Student: What are the target and the starting antibody here?

Tutor: The target is a phage protein, and everything said about binding here, structures and outcomes alike, is inferred by computation and has not been observed in an experiment.

Target, phage protein: MDRTRLANIAADITLKHFFTDNDVSVISRNFENGDYAVLIKHVDPRYEYGYEYMGIYNFNSVEVAKERHKIMLEVMAGERLIPDE
Starting antibody, VH and VL: VH: DVQLKQSGSSLVQPSQSLSVTCTVSGFSLSDYMIHWVRQSPGKGLEWLGVIFNPGPYDYNAAFISRLSITKDNSKSQVFFKMNSLQARDTAIYYCARAITVVTKKNSRSYWGQGTSVTVSS VL: DIQVTQTPSSLSASLGGKVTITCKTSQDRSVYFAWYQHKPGKGPRLLIHYNSYLLPGIPSRFSGSGSGRDYSFSISNLEPEDIATYYCLQSSQGPTFGGGTKLEIK

Structure prediction before any mutation:
Amino acid sequence: MDRTRLANIAADITLKHFFTDNDVSVISRNFENGDYAVLIKHVDPRYEYGYEYMGIYNFNSVEVAKERHKIMLEVMAGERLIPDE
Amino acid sequence: DVQLKQSGSSLVQPSQSLSVTCTVSGFSLSDYMIHWVRQSPGKGLEWLGVIFNPGPYDYNAAFISRLSITKDNSKSQVFFKMNSLQARDTAIYYCARAITVVTKKNSRSYWGQGTSVTVSS
Amino acid sequence: DIQVTQTPSSLSASLGGKVTITCKTSQDRSVYFAWYQHKPGKGPRLLIHYNSYLLPGIPSRFSGSGSGRDYSFSISNLEPEDIATYYCLQSSQGPTFGGGTKLEIK
Repeated sequence: MDRTRLANIAADITLKHFFTDNDVSVISRNFENGDYAVLIKHVDPRYEYGYEYMGIYNFNSVEVAKERHKIMLEVMAGERLIPDE
Repeated sequence: DVQLKQSGSSLVQPSQSLSVTCTVSGFSLSDYMIHWVRQSPGKGLEWLGVIFNPGPYDYNAAFISRLSITKDNSKSQVFFKMNSLQARDTAIYYCARAITVVTKKNSRSYWGQGTSVTVSS
Repeated sequence: DIQVTQTPSSLSASLGGKVTITCKTSQDRSVYFAWYQHKPGKGPRLLIHYNSYLLPGIPSRFSGSGSGRDYSFSISNLEPEDIATYYCLQSSQGPTFGGGTKLEIK
């Protein structure tokens, strides 16, 4: 997946994060191995240990990135939890 | 089939380190958090920490100074290390994959078989 | 620091009877508890999440309830397979287990 697409997803998620009451943190991270990602951390007591993460990585396909972007927006809106699948 | 298989030491001398490897199969380690929990006679179950791909980490504050959790996604392995063990650290140590969506049909947590660790006095 | 006090530490009960285990939290805001069964030689088994939600495949004789700082877990119609140690867990960032309750059937 090209760097500009991931950057635009990160910008969209970060912007929309300011308009939710849900306990969601947005994390943009570079890793030592050269990988990079945007992640959310969702704190919710419906998770077994009280929180979950979801990420979109440079090595993900455009199809995976689009699906996870939609899921992240739905989680931030309080419409769903981060899925197992 | 989802499986977590543990290895590592069973007998540790005081002040030495514990190392446990958790090898996973049936899922991508890059997509799931792996938690570590121990069961001791004195305190029962204690949550120790968690790792997610590739990091971030979260550790129980009581253990943060002597605990290190790392992983290698290409080998499907999580590495648990705890330093400066004492008799009170005698326990069964577990790696686990938590349930993400508890309402999903057939949702369950998956646990390693446990690593029994004895710290000689 | 969150403290979770689980009582009692041990129970002895008759087959077909009912037992209740209680967890009290030091938190003063809404919290959510899970309940685990732990048998020797096996990993802990999650029975109840979100205070009262029974996981798929868990018999309805297990139940959970509570609010505020006080949460309970009950087993009715006790069976020999219920011999185990039971733990509550307060679901939070940095989750906290209760001290456990060893159940024996007399």

Student: Take VH Ser30Arg first. Ser30 is in CDR-H1, counting residues sequentially along the chain. Is this change an upgrade?

Tutor: No, it's predicted to be more of a sidegrade, so the parent sequence stays as it is. Ser30 has no steady contact with the target. Arg30 is long enough to reach the target's Phe59 and rest against it, yet the modelled binding hardly moves. Perhaps one extra contact with a nonpolar ring is worth little to a charged side chain.

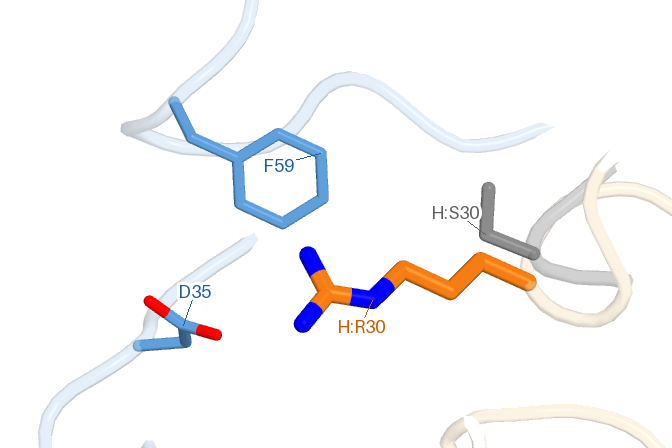
VH Ser30Arg near the target's Asp35 and Phe59, with the old side chain in gray, the new one in orange and the target's residues in blue. Each close-up shows one of several predicted models, with close polar atoms joined by dashes; a bond that most other predictions lack is treated as absent in the text.

Student: Next is VH Ala98Arg, in CDR-H3. Claim: this design is a better binder than the parent sequence. Agree or disagree?

Tutor: Disagree; it's predicted to bind worse, and the change is dropped. Ala98 is a small residue that sits against the target's Glu48 and Tyr49. The model can't settle on a position for Arg98, so those contacts can't be counted on any more. Arg is far bulkier than Ala, and my inference is that this spot has little room for it, even with the acidic Glu48 close by.

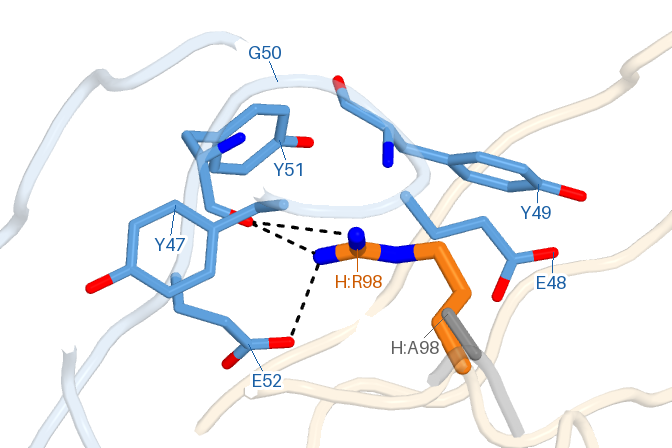
VH Ala98Arg, shown with target residues Tyr47, Glu48, Tyr49, Gly50, Tyr51 and Glu52.

Student: Now two changes together: VH Ile99Val in CDR-H3 and VL Tyr50Gln in CDR-L2. Does binding to the target drop?

Tutor: No, it's expected to hold steady, and neither change is kept. VH Ile99 bonds to the target's Glu48 through its own backbone. Val99 keeps that bond and also touches Glu48 with its side chain. VL Tyr50 lies against the target's Pro45 and Arg46, while Gln50 keeps only Arg46. Elsewhere, VL His49 gains a hydrogen bond to the backbone of Glu48, but VH Asn53 loses its bond to Tyr57. The gains and losses may roughly cancel, though the pair can't show what either change does alone.

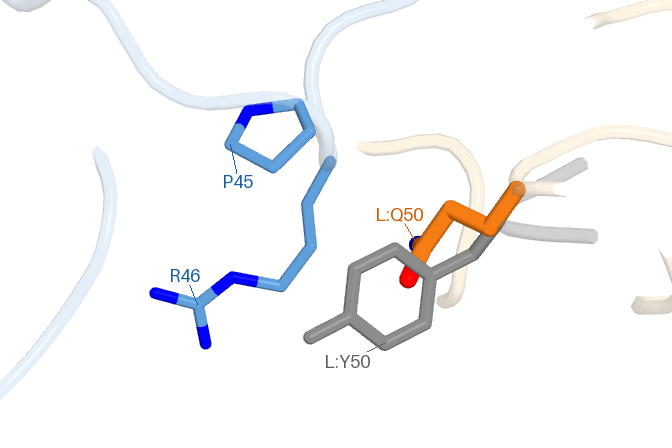
VL Tyr50Gln beside the target's Pro45 and Arg46.

Student: VH Asn53Asp is in CDR-H2. Choose one label: beneficial, detrimental or neutral.

Tutor: Detrimental, according to the prediction, so Asn53 stays. Asn53 uses its backbone to hydrogen-bond with the target's Tyr57. With Asp53 the residue's placement becomes uncertain and that bond is no longer seen. The two side chains are nearly the same size, so the added negative charge is the likelier culprit. The contacts don't show what that charge would be working against.

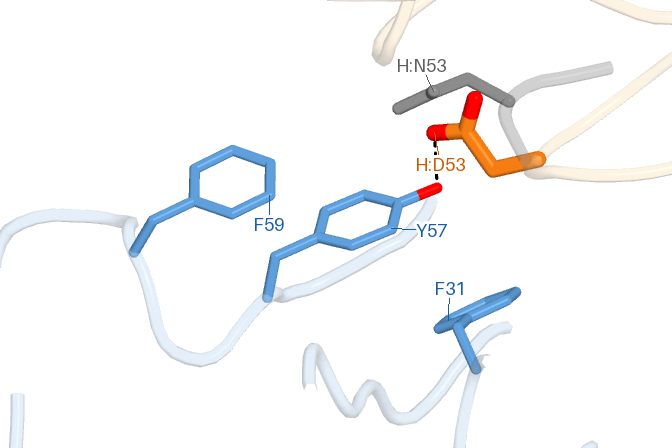
VH Asn53Asp with the target's Phe31, Tyr57 and Phe59.

Student: Another pair: VH Pro54Ser in CDR-H2 and VL Tyr32Leu in CDR-L1. Is binding tighter or looser?

Tutor: Looser, by prediction, and both changes are set aside. VH Pro54 rests on the target's Phe31, and VL Tyr32 rests on the target's Pro45. Neither replacement has a reliable position in the model, so both contacts are in doubt. Ser is smaller and more polar than Pro, which probably suits the nonpolar Phe31 less well. Still, the two changes came together, so the loss can't be pinned on either.

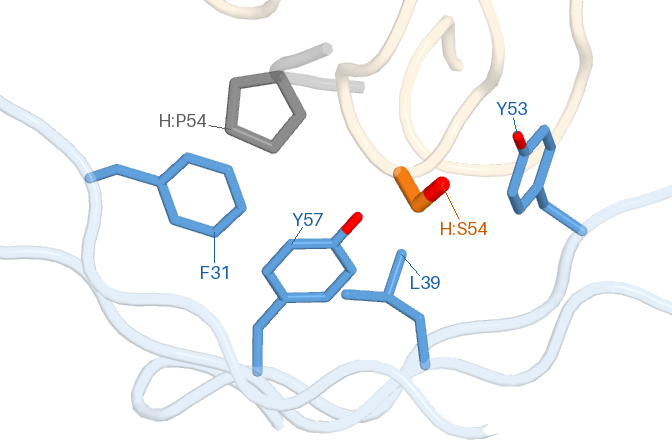
VH Pro54Ser, laid onto the earlier design's pose, with the target's Phe31, Leu39, Tyr53 and Tyr57.

Student: What about VL Tyr32Gly in CDR-L1 with VL Gly94Val in CDR-L3? Summarise the consequence for binding.

Tutor: Enhanced binding, as modelled, so both changes join the parent sequence. The direct contacts don't explain it. Tyr32 gives up its hold on the target's Pro45, since Gly32 has no side chain and only grazes it. Gly94 has a marginal contact with Tyr51, and Val94 has no steady one. The gains are at neighbouring positions: VH Ile99 now rests on Glu48, VL Ser91 adds a hydrogen bond to the backbone of Tyr47, and VL Gln93 reaches Val43. Removing a bulky ring may let the surrounding loops settle closer, but which change matters is unknown.

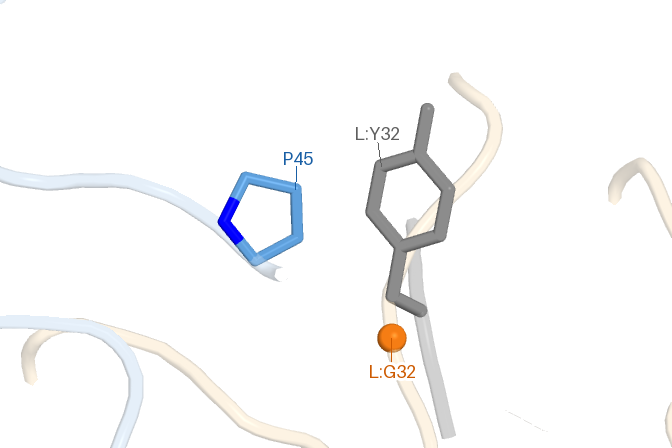
VL Tyr32Gly beside the target's Pro45.

Student: From that parent sequence, take VH Tyr32Asp in CDR-H1 and VL Tyr50Glu in CDR-L2. Is the pair an upgrade?

Tutor: No, a downgrade, and a large one by prediction. Neither change is kept. VH Tyr32 lies against the target's Asp84 and its side chain hydrogen-bonds to that residue's backbone. VL Tyr50 covers Pro45 and Arg46. Neither acidic replacement has a dependable position, so both sets of contacts are in doubt. Losing the large ring of VH Tyr32 is a plausible cause, but the pair leaves the blame shared.

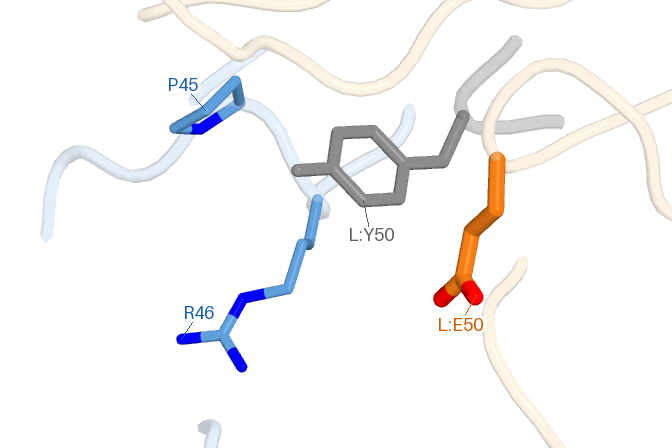
VL Tyr50Glu, laid onto the earlier design's pose, with the target's Pro45 and Arg46.

Student: Here is VH Tyr32Asn, combined with VL Gly32Val in CDR-L1. Claim: this design binds better than the parent sequence. Agree or disagree?

Tutor: Disagree; it's predicted to bind far worse, and the parent sequence is unchanged. VH Tyr32 again starts out resting on Asp84 and bonded to its backbone, and Asn32 has no clear position to do either. Asn is uncharged, so charge isn't needed to explain a loss here. Like Asp, it lacks Tyr's aromatic ring, which fits both results. VL Gly32 only grazes Pro45, and Val32 has no settled position, so its share of the loss can't be separated out.

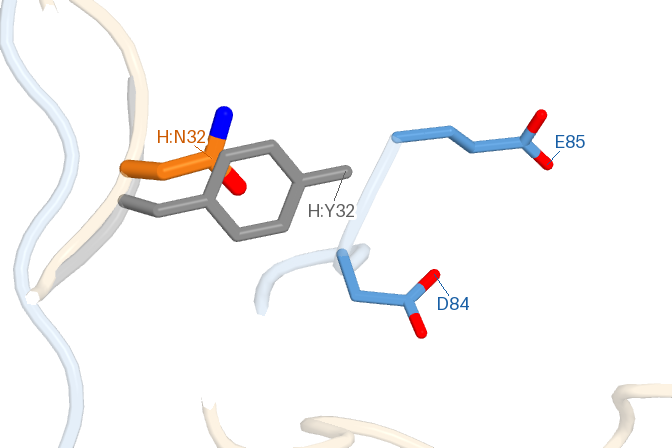
VH Tyr32Asn near the target's Asp84 and Glu85.

Student: VH Thr100Leu is a single change in CDR-H3. Does binding to the target drop?

Tutor: Yes, it's predicted to drop, so Thr100 remains. Thr100 touches the target's Tyr47, Glu52 and Asp84, and it hydrogen-bonds to Asp84 through both its side chain and its backbone. Leu100 still touches Glu52 and Asp84 and adds Pro83, but all those hydrogen bonds are gone. VH Arg97 does form a salt bridge with Asp84, which evidently isn't enough to compensate. A nonpolar side chain can't hydrogen-bond, so it is probably a poor partner for two acidic residues.

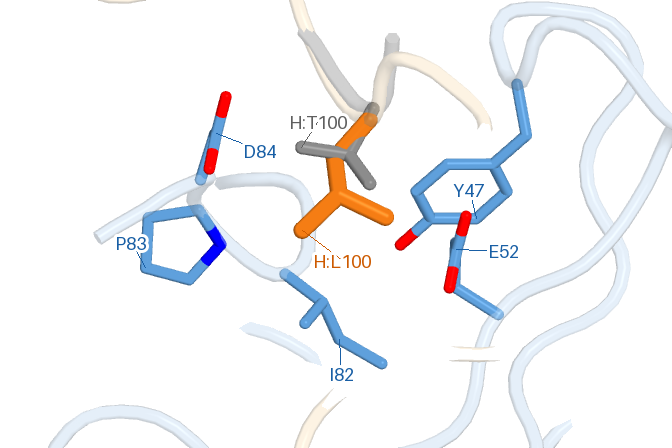
VH Thr100Leu with the target's Tyr47, Glu52, Ile82, Pro83 and Asp84.

Student: Same position, different residue: VH Thr100Arg. Beneficial, detrimental or neutral?

Tutor: Beneficial, and by a wide margin in the prediction. Arg100 enters the parent sequence. Thr100's side-chain bonds to Asp84 go, but its backbone bond there stays. Arg100 forms a salt bridge with the target's Glu52, hydrogen-bonds to the backbones of Tyr53 and Pro83, and also touches Ile82, Pro83 and Asp84. Nearby, VH Arg97 pairs with Asp84, while VH Tyr32 moves its hydrogen bond from Asp84's backbone to Glu85's. A long, positive side chain suits this acidic patch, which is the likely reason for the gain.

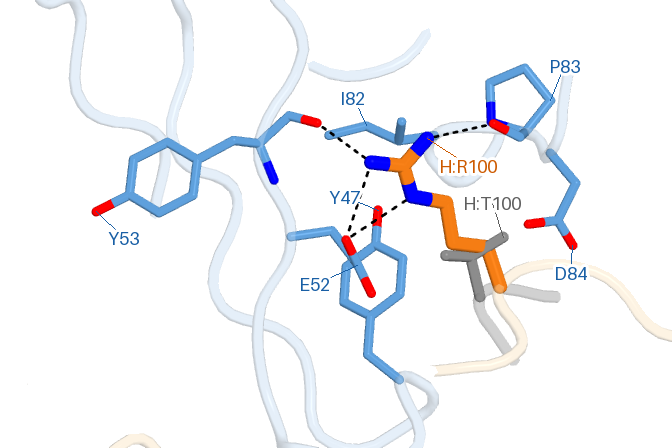
VH Thr100Arg with the target's Tyr47, Glu52, Tyr53, Ile82, Pro83 and Asp84.

Student: Suppose that residue becomes small and polar: VH Arg100Ser. Tighter or looser binding?

Tutor: Looser, the model expects, so Arg100 stays. Ser100 keeps the backbone hydrogen bond to Asp84 and adds one from its side chain. It loses the salt bridge with Glu52, the bonds to the backbones of Tyr53 and Pro83, and the contacts with Ile82 and Pro83. Ser is short and uncharged, so it presumably can't replace what Arg does at Glu52.

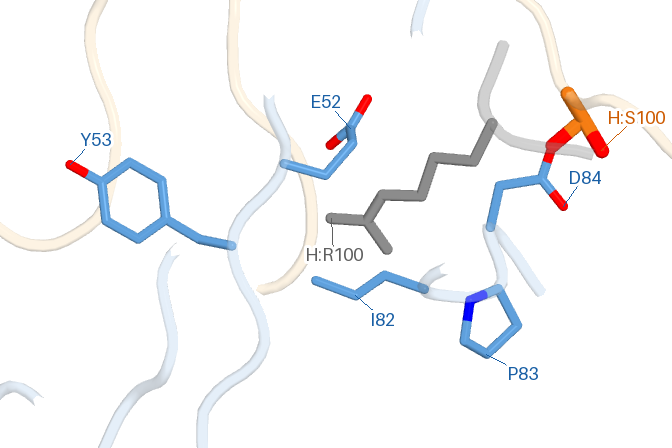
VH Arg100Ser with the target's Glu52, Tyr53, Ile82, Pro83 and Asp84.

Student: Back to CDR-L2 with VL Tyr50Trp. Summarise the consequence for binding.

Tutor: Essentially unaltered binding, by prediction, and Tyr50 is retained. Tyr50 lies against the target's Pro45 and Arg46, and Trp50 touches the same two residues. Both side chains are large and aromatic, so it makes sense that one can stand in for the other without a clear gain or loss.

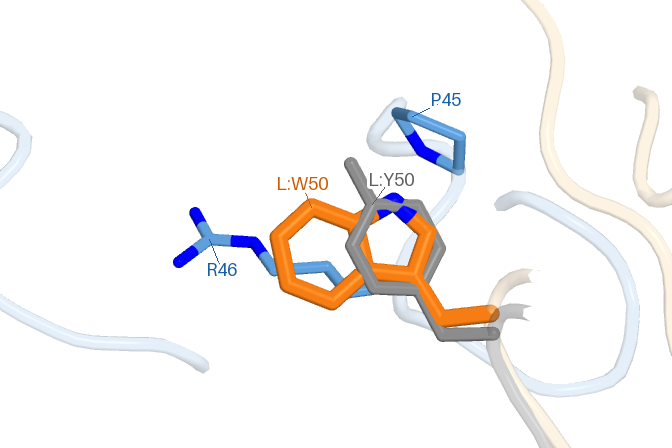
VL Tyr50Trp beside the target's Pro45 and Arg46.

Student: Two VH changes now: Pro56Ile in CDR-H2 and Val101Ser in CDR-H3. Is this an upgrade?

Tutor: Yes, a predicted upgrade, and both changes are carried forward. Pro56 has no steady contact in the parent sequence, whereas Ile56 rests on the target's Tyr53. Val101 has a backbone hydrogen bond to Asp84, and Ser101 keeps only a marginal contact there. VH Ile99 also regains its contact with Glu48. The nonpolar contact between Ile56 and Tyr53 is a reasonable source of the gain, but without each change tested alone, that stays a guess.

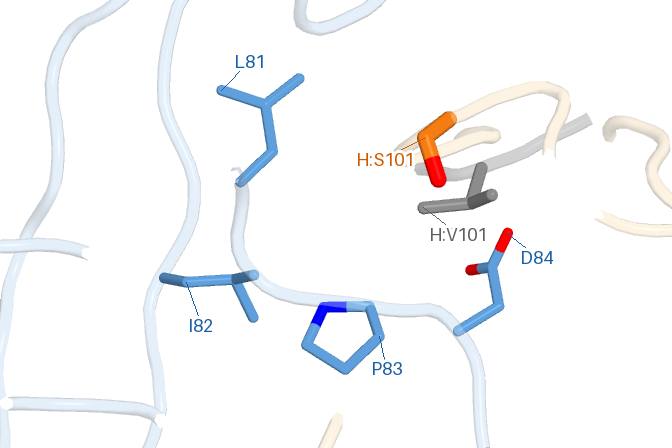
VH Val101Ser with the target's Leu81, Ile82, Pro83 and Asp84.

Student: Consider VH Met33Phe in CDR-H1 with VL Ser91Arg in CDR-L3. Claim: this design is a better binder than the parent sequence. Agree or disagree?

Tutor: Disagree; it's predicted to bind far worse, and both changes are rejected. Phe33 touches the same target residues as Met33: Tyr51, Glu52 and Tyr53. VL Ser91 hydrogen-bonds to the backbones of Tyr47 and Glu48. Arg91 keeps Tyr47, swaps Glu48 for Pro45, and rests on Pro45 too. Farther away, VH Trp47 loses Tyr49 and VH Asp58 loses its hydrogen bond to Tyr51. Arg is much larger than Ser and may push the surroundings apart, but Met33Phe can't be cleared.

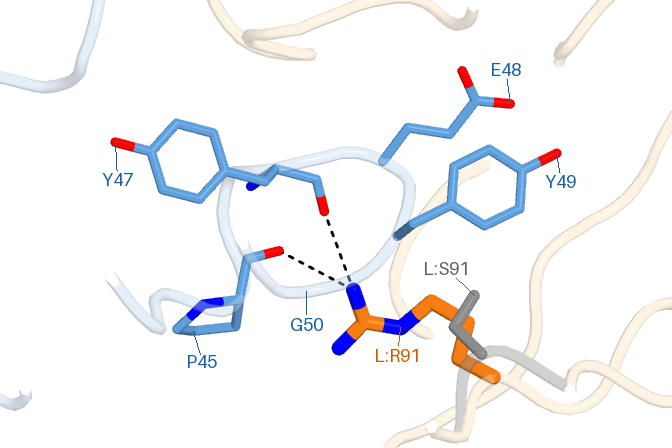
VL Ser91Arg, with the old binder laid onto the new pose, near the target's Pro45, Tyr47, Glu48, Tyr49 and Gly50.

Student: And VH Asp31Glu in CDR-H1 with VH Gly55Ala in CDR-H2? Does binding to the target drop?

Tutor: Yes, the prediction is a drop, so Asp31 and Gly55 stay. Asp31 forms a salt bridge with the target's Arg68, and Glu31, which is also acidic, keeps it. Gly55 barely meets Arg29, while Ala55 rests on it. Around them, though, VH Ser30 loses its backbone bond to Tyr57, and VH Pro54 loses both its backbone bond to Arg29 and its contact with Phe31. Those losses plausibly outweigh the gain, but they can't be assigned to one change.

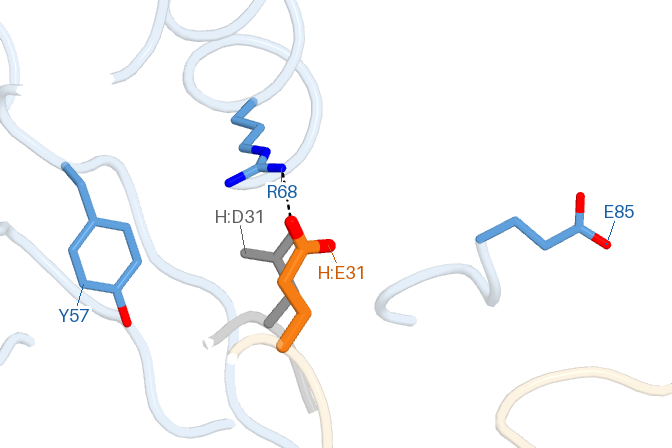
VH Asp31Glu with the target's Tyr57, Arg68 and Glu85.

Student: Which sequence comes out best overall?

Tutor: The parent sequence as it now stands. It carries VH Pro56Ile, Thr100Arg and Val101Ser, plus VL Tyr32Gly and Gly94Val, and it is predicted to bind far better than the starting antibody.

Best design, VH and VL: VH: DVQLKQSGSSLVQPSQSLSVTCTVSGFSLSDYMIHWVRQSPGKGLEWLGVIFNPGIYDYNAAFISRLSITKDNSKSQVFFKMNSLQARDTAIYYCARAIRSVTKKNSRSYWGQGTSVTVSS VL: DIQVTQTPSSLSASLGGKVTITCKTSQDRSVGFAWYQHKPGKGPRLLIHYNSYLLPGIPSRFSGSGSGRDYSFSISNLEPEDIATYYCLQSSQVPTFGGGTKLEIK

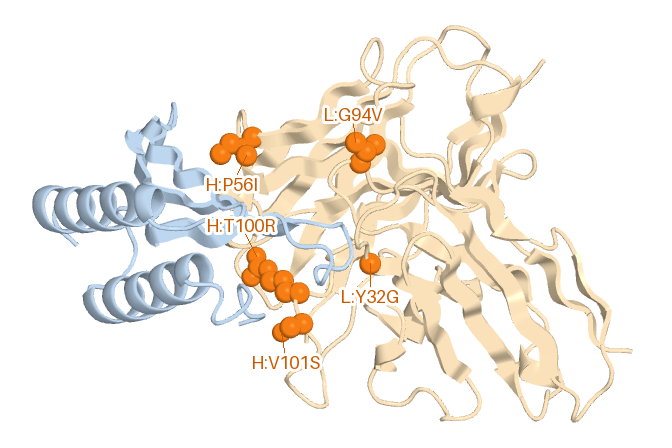
The whole complex, with the target in pale blue, the binder in pale orange and the side chains that differ from the start as orange spheres.

Student: So what does this target want from a binder?

Tutor: The predictions most clearly favor a long, positive side chain at VH 100, facing the target's Glu52 and the Pro83 to Asp84 stretch. Arg beats Thr and Ser there, and Leu falls below Thr. At VH 32 they favor keeping Tyr against Asp84 and Glu85: the designs with Asp or Asn both fall far, though each had a second change. An acidic residue at VH 31 pairs with Arg68.

VH 98 should stay small, next to Glu48 and Tyr49, and VH 53 is better as neutral Asn than as acidic Asp. Nonpolar residues look suitable at VH 54, against Phe31, and at VH 56, against Tyr53, although neither was tested alone.

On VL, position 50 accepts Tyr or Trp equally over Pro45 and Arg46. Gln also appears tolerable there, while Glu came with a large loss in a paired design. VL 32 doesn't seem to need a large side chain, since Gly is in the best design. Small, polar Ser91 is the safer choice beside Tyr47 and Glu48.

What to avoid, then, is bulk at VH 98, a nonpolar side chain at VH 100 and the loss of Tyr at VH 32. Where changes came in pairs, the advice is provisional until each is tried alone.